Biochemist: The target is the SWIB/MDM2 domain of Arabidopsis thaliana zinc finger CCCH domain-containing protein 19: SDETMEWASKELLDLVVHMRRGDRSFLPMLEVQTLLLAYIKRYNLRDPRRKSQVICDSRLQNLFGKSHVGHFEMLNLLDSHFLK

The starting binder is a nanobody: QVQLQESGGGLVQAGGSLRLSCTTSGFTSDNYLVSWFRQAPGEEREFVGAILSSSGDKDYADSVKGRFTISRDNAKNTFYLQMNSLKTEDTAVYYCAARKVLGLSPLWLSSKQYWGQGTQVTVSS

Here is the predicted structure of the unmutated complex.
Amino acid sequence: SDETMEWASKELLDLVVHMRRGDRSFLPMLEVQTLLLAYIKRYNLRDPRRKSQVICDSRLQNLFGKSHVGHFEMLNLLDSHFLK
Amino acid sequence: QVQLQESGGGLVQAGGSLRLSCTTSGFTSDNYLVSWFRQAPGEEREFVGAILSSSGDKDYADSVKGRFTISRDNAKNTFYLQMNSLKTEDTAVYYCAARKVLGLSPLWLSSKQYWGQGTQVTVSS
Repeated sequence: SDETMEWASKELLDLVVHMRRGDRSFLPMLEVQTLLLAYIKRYNLRDPRRKSQVICDSRLQNLFGKSHVGHFEMLNLLDSHFLK
Repeated sequence: QVQLQESGGGLVQAGGSLRLSCTTSGFTSDNYLVSWFRQAPGEEREFVGAILSSSGDKDYADSVKGRFTISRDNAKNTFYLQMNSLKTEDTAVYYCAARKVLGLSPLWLSSKQYWGQGTQVTVSS
């Protein structure tokens, strides 16, 4: 594996590769934010009673370390997943 | 240039209350997400809560929900963290931080985060 040379954590790359059909090329923070929001919409992960809350599926639980995450919290957590 | 300075930390008994202040300067517009974090010795920095300066929308970590409240001085550049029903587990250095908001539909945040220097909160049993 090229993980020591990758721009992102294994968990973030898993999300990126999934959403971009295998493309693991670098994405800047704003594009990662957009891709994450698209993922949440695609899999309907918003808590219907509290739209500010995301109910993490297995991929997001691996990424964020939580079963539920707030929108502001989630965006703050992304920093640690950028390795370069 | 954006600057943040925390104050109001100290020693408090369990069950007590404390209010922290975060004085900000250099906000060129009212488009920031202002966040509180905390860090205990030997642990990773932990999200506590955040407020969107433009709307007042707030979010809190589950561990503090119902006990902590974030607010803003309406006429001034100060944000507050009101901490009630304090527990020994709340002992930490508390930091305020800010990110510029780049969009609101959806919410997009700058990768640049500005940090204060921290204020110590110690909760004794």

Numbering each chain sequentially, where do they meet?

Structural biologist: On a mostly helical target surface that includes M29, L30, Q33 and L37, along with F72, L75, N76 and D79. The structures are computed, and every effect comes from comparing predicted interfaces rather than from measurement.

Biochemist: Is D59L, in the binder's CDR2, likely to strengthen binding?

Structural biologist: No, it is predicted to weaken it. The aspartate rests against target G70 and F72, near the like-charged E73. Leucine removes that charge, but the mutant cannot be placed reliably, so its contacts offer no explanation.

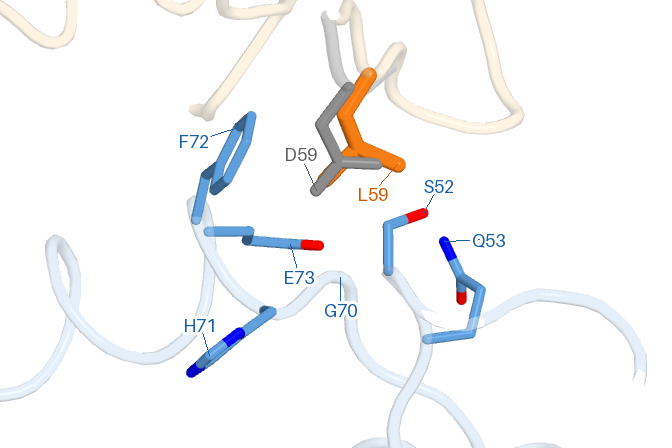
D59L near target G70, F72 and E73, with the old side chain gray, the new one orange and target residues blue. The close-ups each come from a single predicted structure, whose polar contacts are dashed; the discussion ignores those that don't recur across predictions.

Biochemist: Does W108L, in CDR3, make the binder stickier?

Structural biologist: Yes, far stickier in the prediction, and it becomes the current lead. Both side chains touch target L30, but binder Q113 gains a hydrogen bond to target N76. The smaller leucine may let the loop settle better.

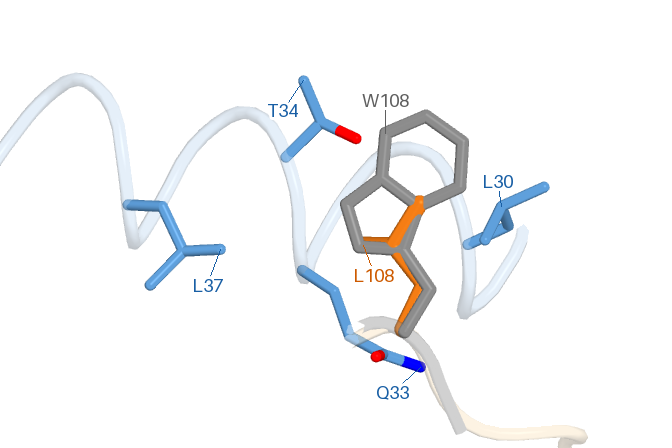
W108L beside target L30, Q33, T34 and L37.

Biochemist: Will the target be bound less tightly after D57L in CDR2?

Structural biologist: No, about equally tightly, as modelled. Either residue lies against target F72. Binder F47 and L107 gain packing while D59 loses hydrogen bonds to the target backbone, perhaps an even trade. The swap is not kept.

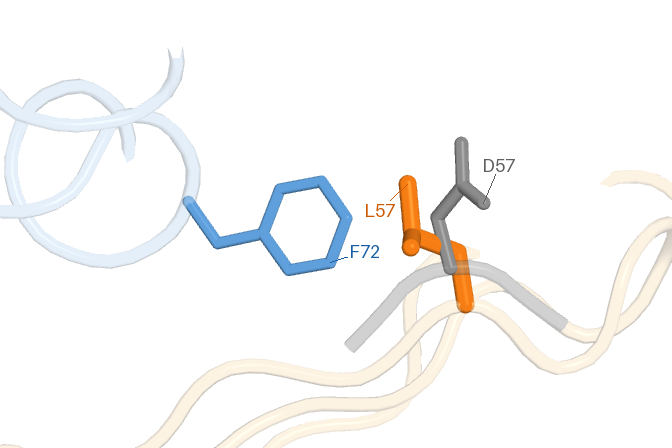
D57L beside target F72.

Biochemist: Would the neighboring K58T improve, impair or maintain binding?

Structural biologist: It is predicted to maintain it, so the current lead stays. Both residues only graze target F72. Among other shifts, binder K65 gains a hydrogen bond to target Q53, while binder D57 leaves F72.

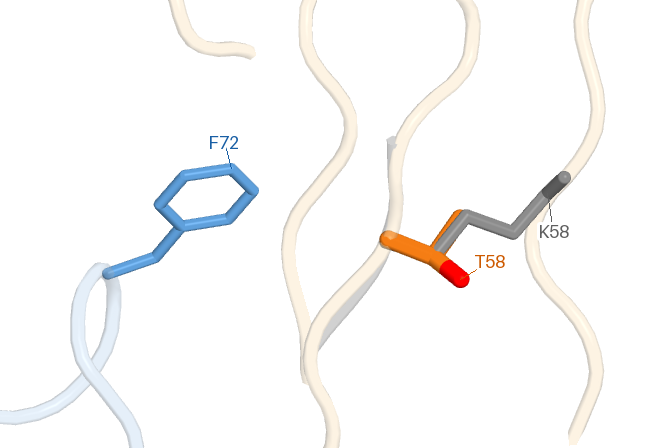
K58T near target F72.

Biochemist: Is S111P, in CDR3, expected to increase affinity?

Structural biologist: Yes, a slight increase is expected, making this the current lead. Serine touches target M29, whereas proline reaches L30 too, and its nonpolar ring may suit that greasy pair. Binder L102 also meets L30, while binder L108 shifts to target Q33.

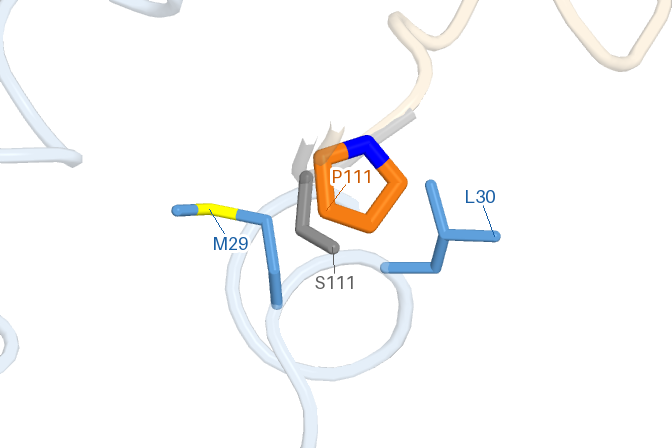
S111P beside target M29 and L30.

Biochemist: Is L107G, in the same loop, likely to strengthen binding?

Structural biologist: No, it is predicted to be neutral, and leucine stays. That side chain only brushes target L37, H71, F72 and L75, so there may be little to lose. Glycine hydrogen-bonds to H71 through its backbone.

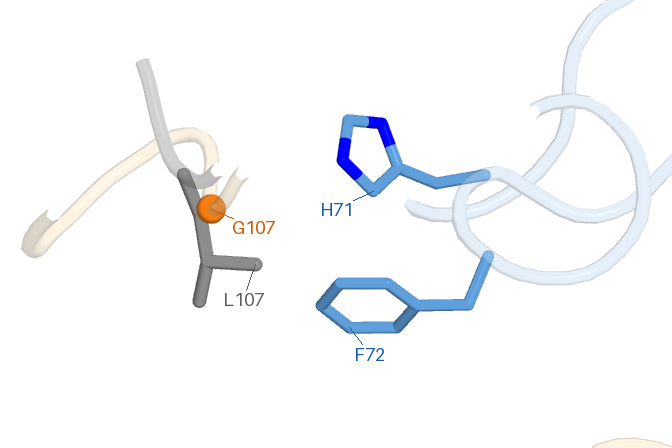
L107G beside target H71 and F72.

Biochemist: Does Q113R, in CDR3, make the binder stickier?

Structural biologist: No, slightly less sticky, as computed. Arginine keeps glutamine's hydrogen bond to target N76 and adds a salt bridge to target D79. However, binder R99 loses its own bond to N76, suggesting that the arginines compete for one polar patch.

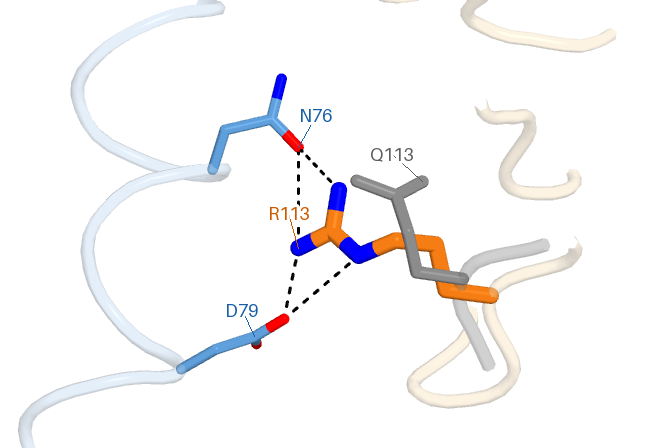
Q113R beside target N76 and D79.

Biochemist: Will the target be bound less tightly after L109Y in CDR3?

Structural biologist: Yes, the prediction is looser binding. Tyrosine retains leucine's backbone bond to target Q33 and its contact with L75, and also reaches H71 and F72. But binder S35 loses its hydrogen bond to target N76, and binder L52 and D59 lose packing. The bulkier ring may push other parts of the interface apart.

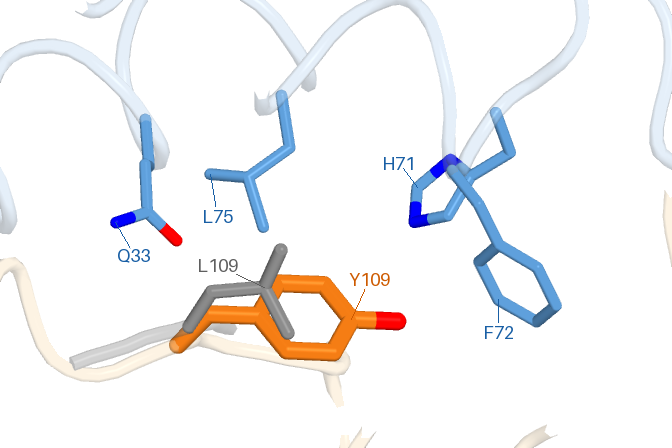
L109Y among target Q33, H71, F72 and L75.

Biochemist: What is your estimate for L102V, also in CDR3?

Structural biologist: It slightly improves predicted binding and becomes the current lead. The shorter valine sits against target L30 just as leucine does, so the contacts don't explain the gain.

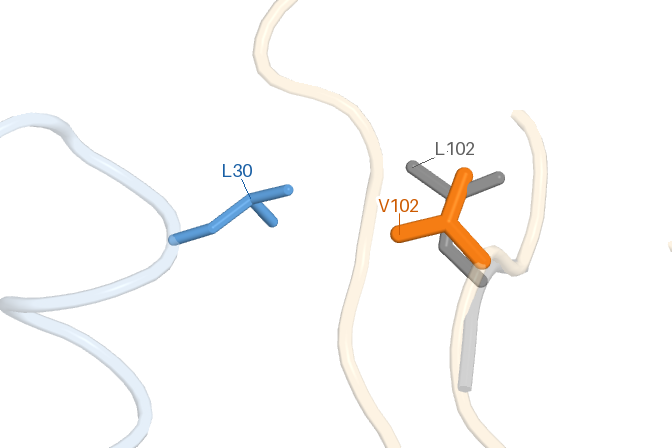
L102V beside target L30.

Biochemist: With that valine in place, is Q113R expected to increase affinity?

Structural biologist: No, a slight decrease is expected again. Arginine keeps the bond to target N76 and pairs with D79, while binder R99 again trades N76 for the backbone of target L75. A new salt bridge may not repay the disturbance to a neighbor.

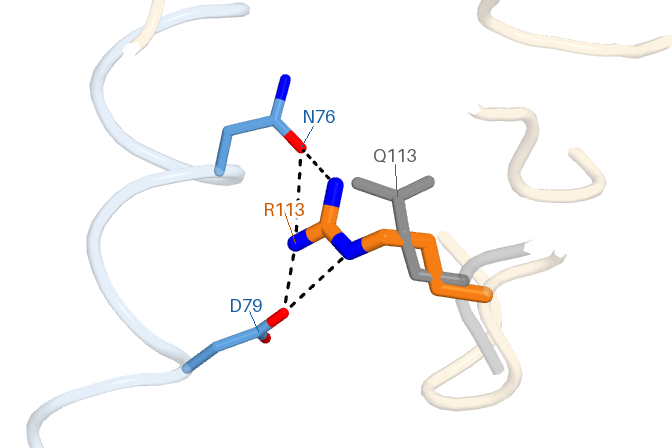
Q113R with target N76 and D79.

Biochemist: Is L33I, in the binder's CDR1, likely to strengthen binding?

Structural biologist: No, weaker binding is predicted. Both isomers touch target F72, but binder R99 loses its bond to target N76, and binder P111 leaves target L30. Isoleucine branches closer to the backbone, which may alter how the nanobody seats.

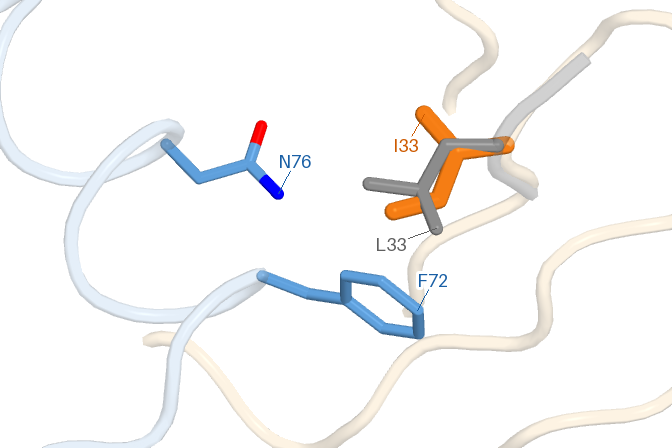
L33I near target F72 and N76.

Biochemist: Does D30N, also in CDR1, make the binder stickier?

Structural biologist: No, it is modelled as about equally sticky and is not kept. Neither residue contacts the target consistently, so the charge there probably matters little.

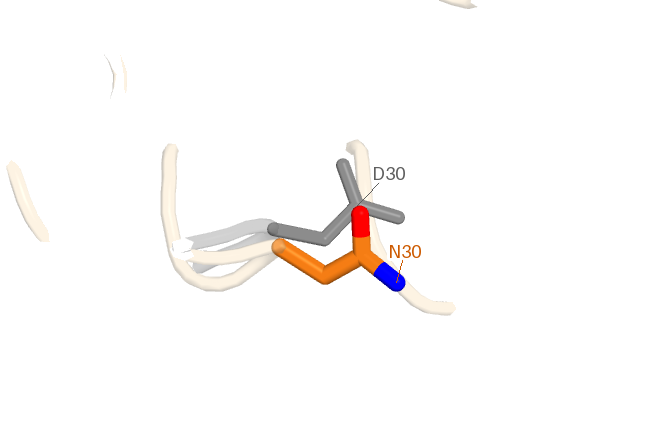
D30N, with no target residue close enough to draw.

Biochemist: Will the target be bound less tightly after K58V in CDR2?

Structural biologist: No, about equally tightly by prediction, so lysine stays. Lysine skims target F72, and valine skims both R50 and F72. As with threonine, the position seems too peripheral to matter much.

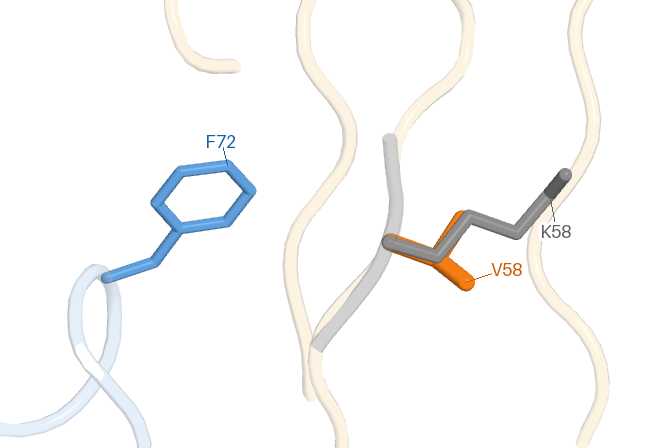
K58V near target F72.

Biochemist: Would D57R+P106S, in CDR2 and CDR3, improve, impair or maintain binding?

Structural biologist: The pair slightly improves computed binding and becomes the current lead. Arginine lies against target F72, as aspartate does. Serine gives up proline's contact with target L37 and hydrogen-bonds through its backbone to target H71, as binder L107 now does too. Removing proline may free the loop, but neither swap appears alone, so neither can take the credit.

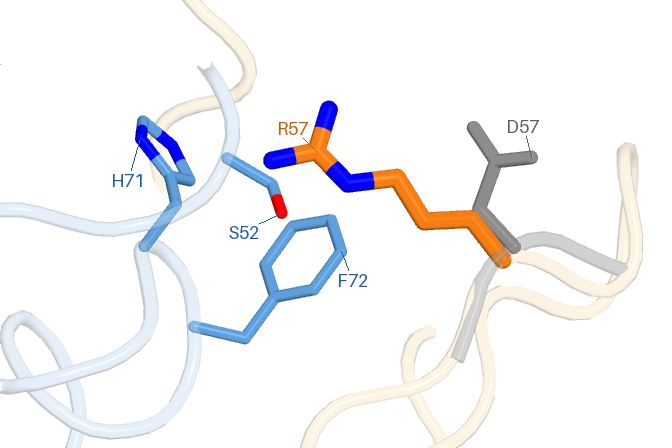
D57R near target S52, H71 and F72.

Biochemist: Is V102Y, in CDR3, expected to increase affinity?

Structural biologist: No real change is expected, and valine stays. Tyrosine likewise touches target L30, while binder P111 loses that contact. The larger ring apparently adds nothing overall.

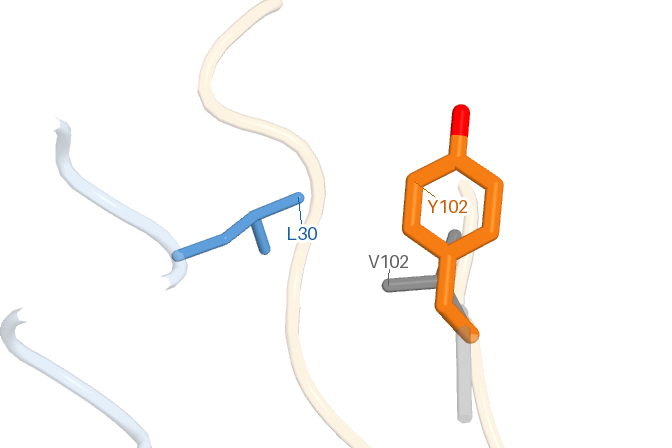
V102Y beside target L30.

Biochemist: Is S53W, in the binder's CDR2, likely to strengthen binding?

Structural biologist: No, the mutant is predicted to be neutral and is set aside. Neither residue holds a lasting contact with the target, so the added aromatic surface probably goes unused.

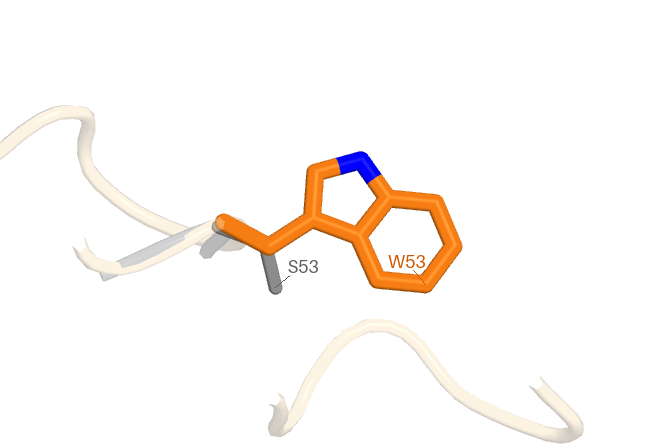
S53W, with no target residue near enough to show.

Biochemist: Does K100P, in CDR3, make the binder stickier?

Structural biologist: No, about equally sticky in the prediction, so lysine remains. Neither residue steadily engages the target, and the other contacts are unchanged.

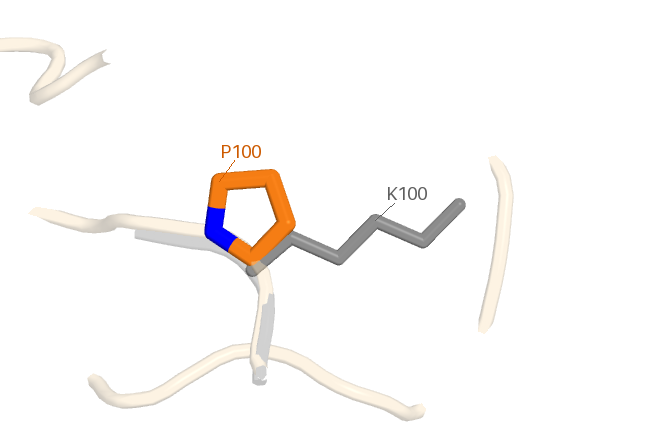
K100P, with no target residue close enough to appear.

Biochemist: Which design comes out best overall?

Structural biologist: The one carrying D57R+L102V+P106S+W108L+S111P. It has a confidently modelled interface and is predicted to bind far better than the start, with W108L the one large step. Its sequence is: QVQLQESGGGLVQAGGSLRLSCTTSGFTSDNYLVSWFRQAPGEEREFVGAILSSSGRKDYADSVKGRFTISRDNAKNTFYLQMNSLKTEDTAVYYCAARKVVGLSSLLLSPKQYWGQGTQVTVSS

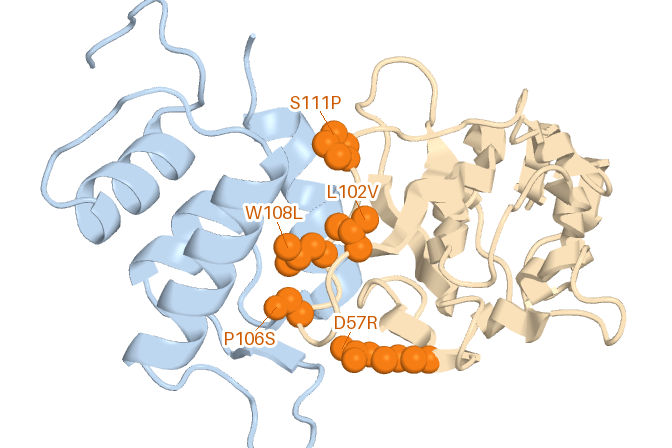
The final complex, with the target pale blue, the binder pale orange and side chains that differ from the start as orange spheres.

Biochemist: So what does this target want from a binder?

Structural biologist: The predictions favor close nonpolar packing bordered by hydrogen bonds. Target F72 is surrounded by binder L33, L52, R57, D59 and L107. Aspartate is preferred over leucine at 59, and in the final design it hydrogen-bonds to the target backbone from H71 to E73. At target M29 and L30, moderately sized nonpolar residues do best: leucine at binder position 108 above all, then proline at 111 and valine at 102.

Binder L109 covers target L75, and the CDR3 backbone bonds to target Q33 and H71. Target N76 is served by binder R99 and a neutral Q113, with framework F37 and F47 against it, while R99 also pairs with target D79.

On the binder, the predictions disfavor tryptophan at 108, tyrosine at 109, isoleucine at 33, leucine at 59 and, mildly, arginine at 113. The swaps at peripheral positions 30, 53, 58 and 100 make little difference. Added bulk or an extra salt bridge is best weighed against the contacts it displaces.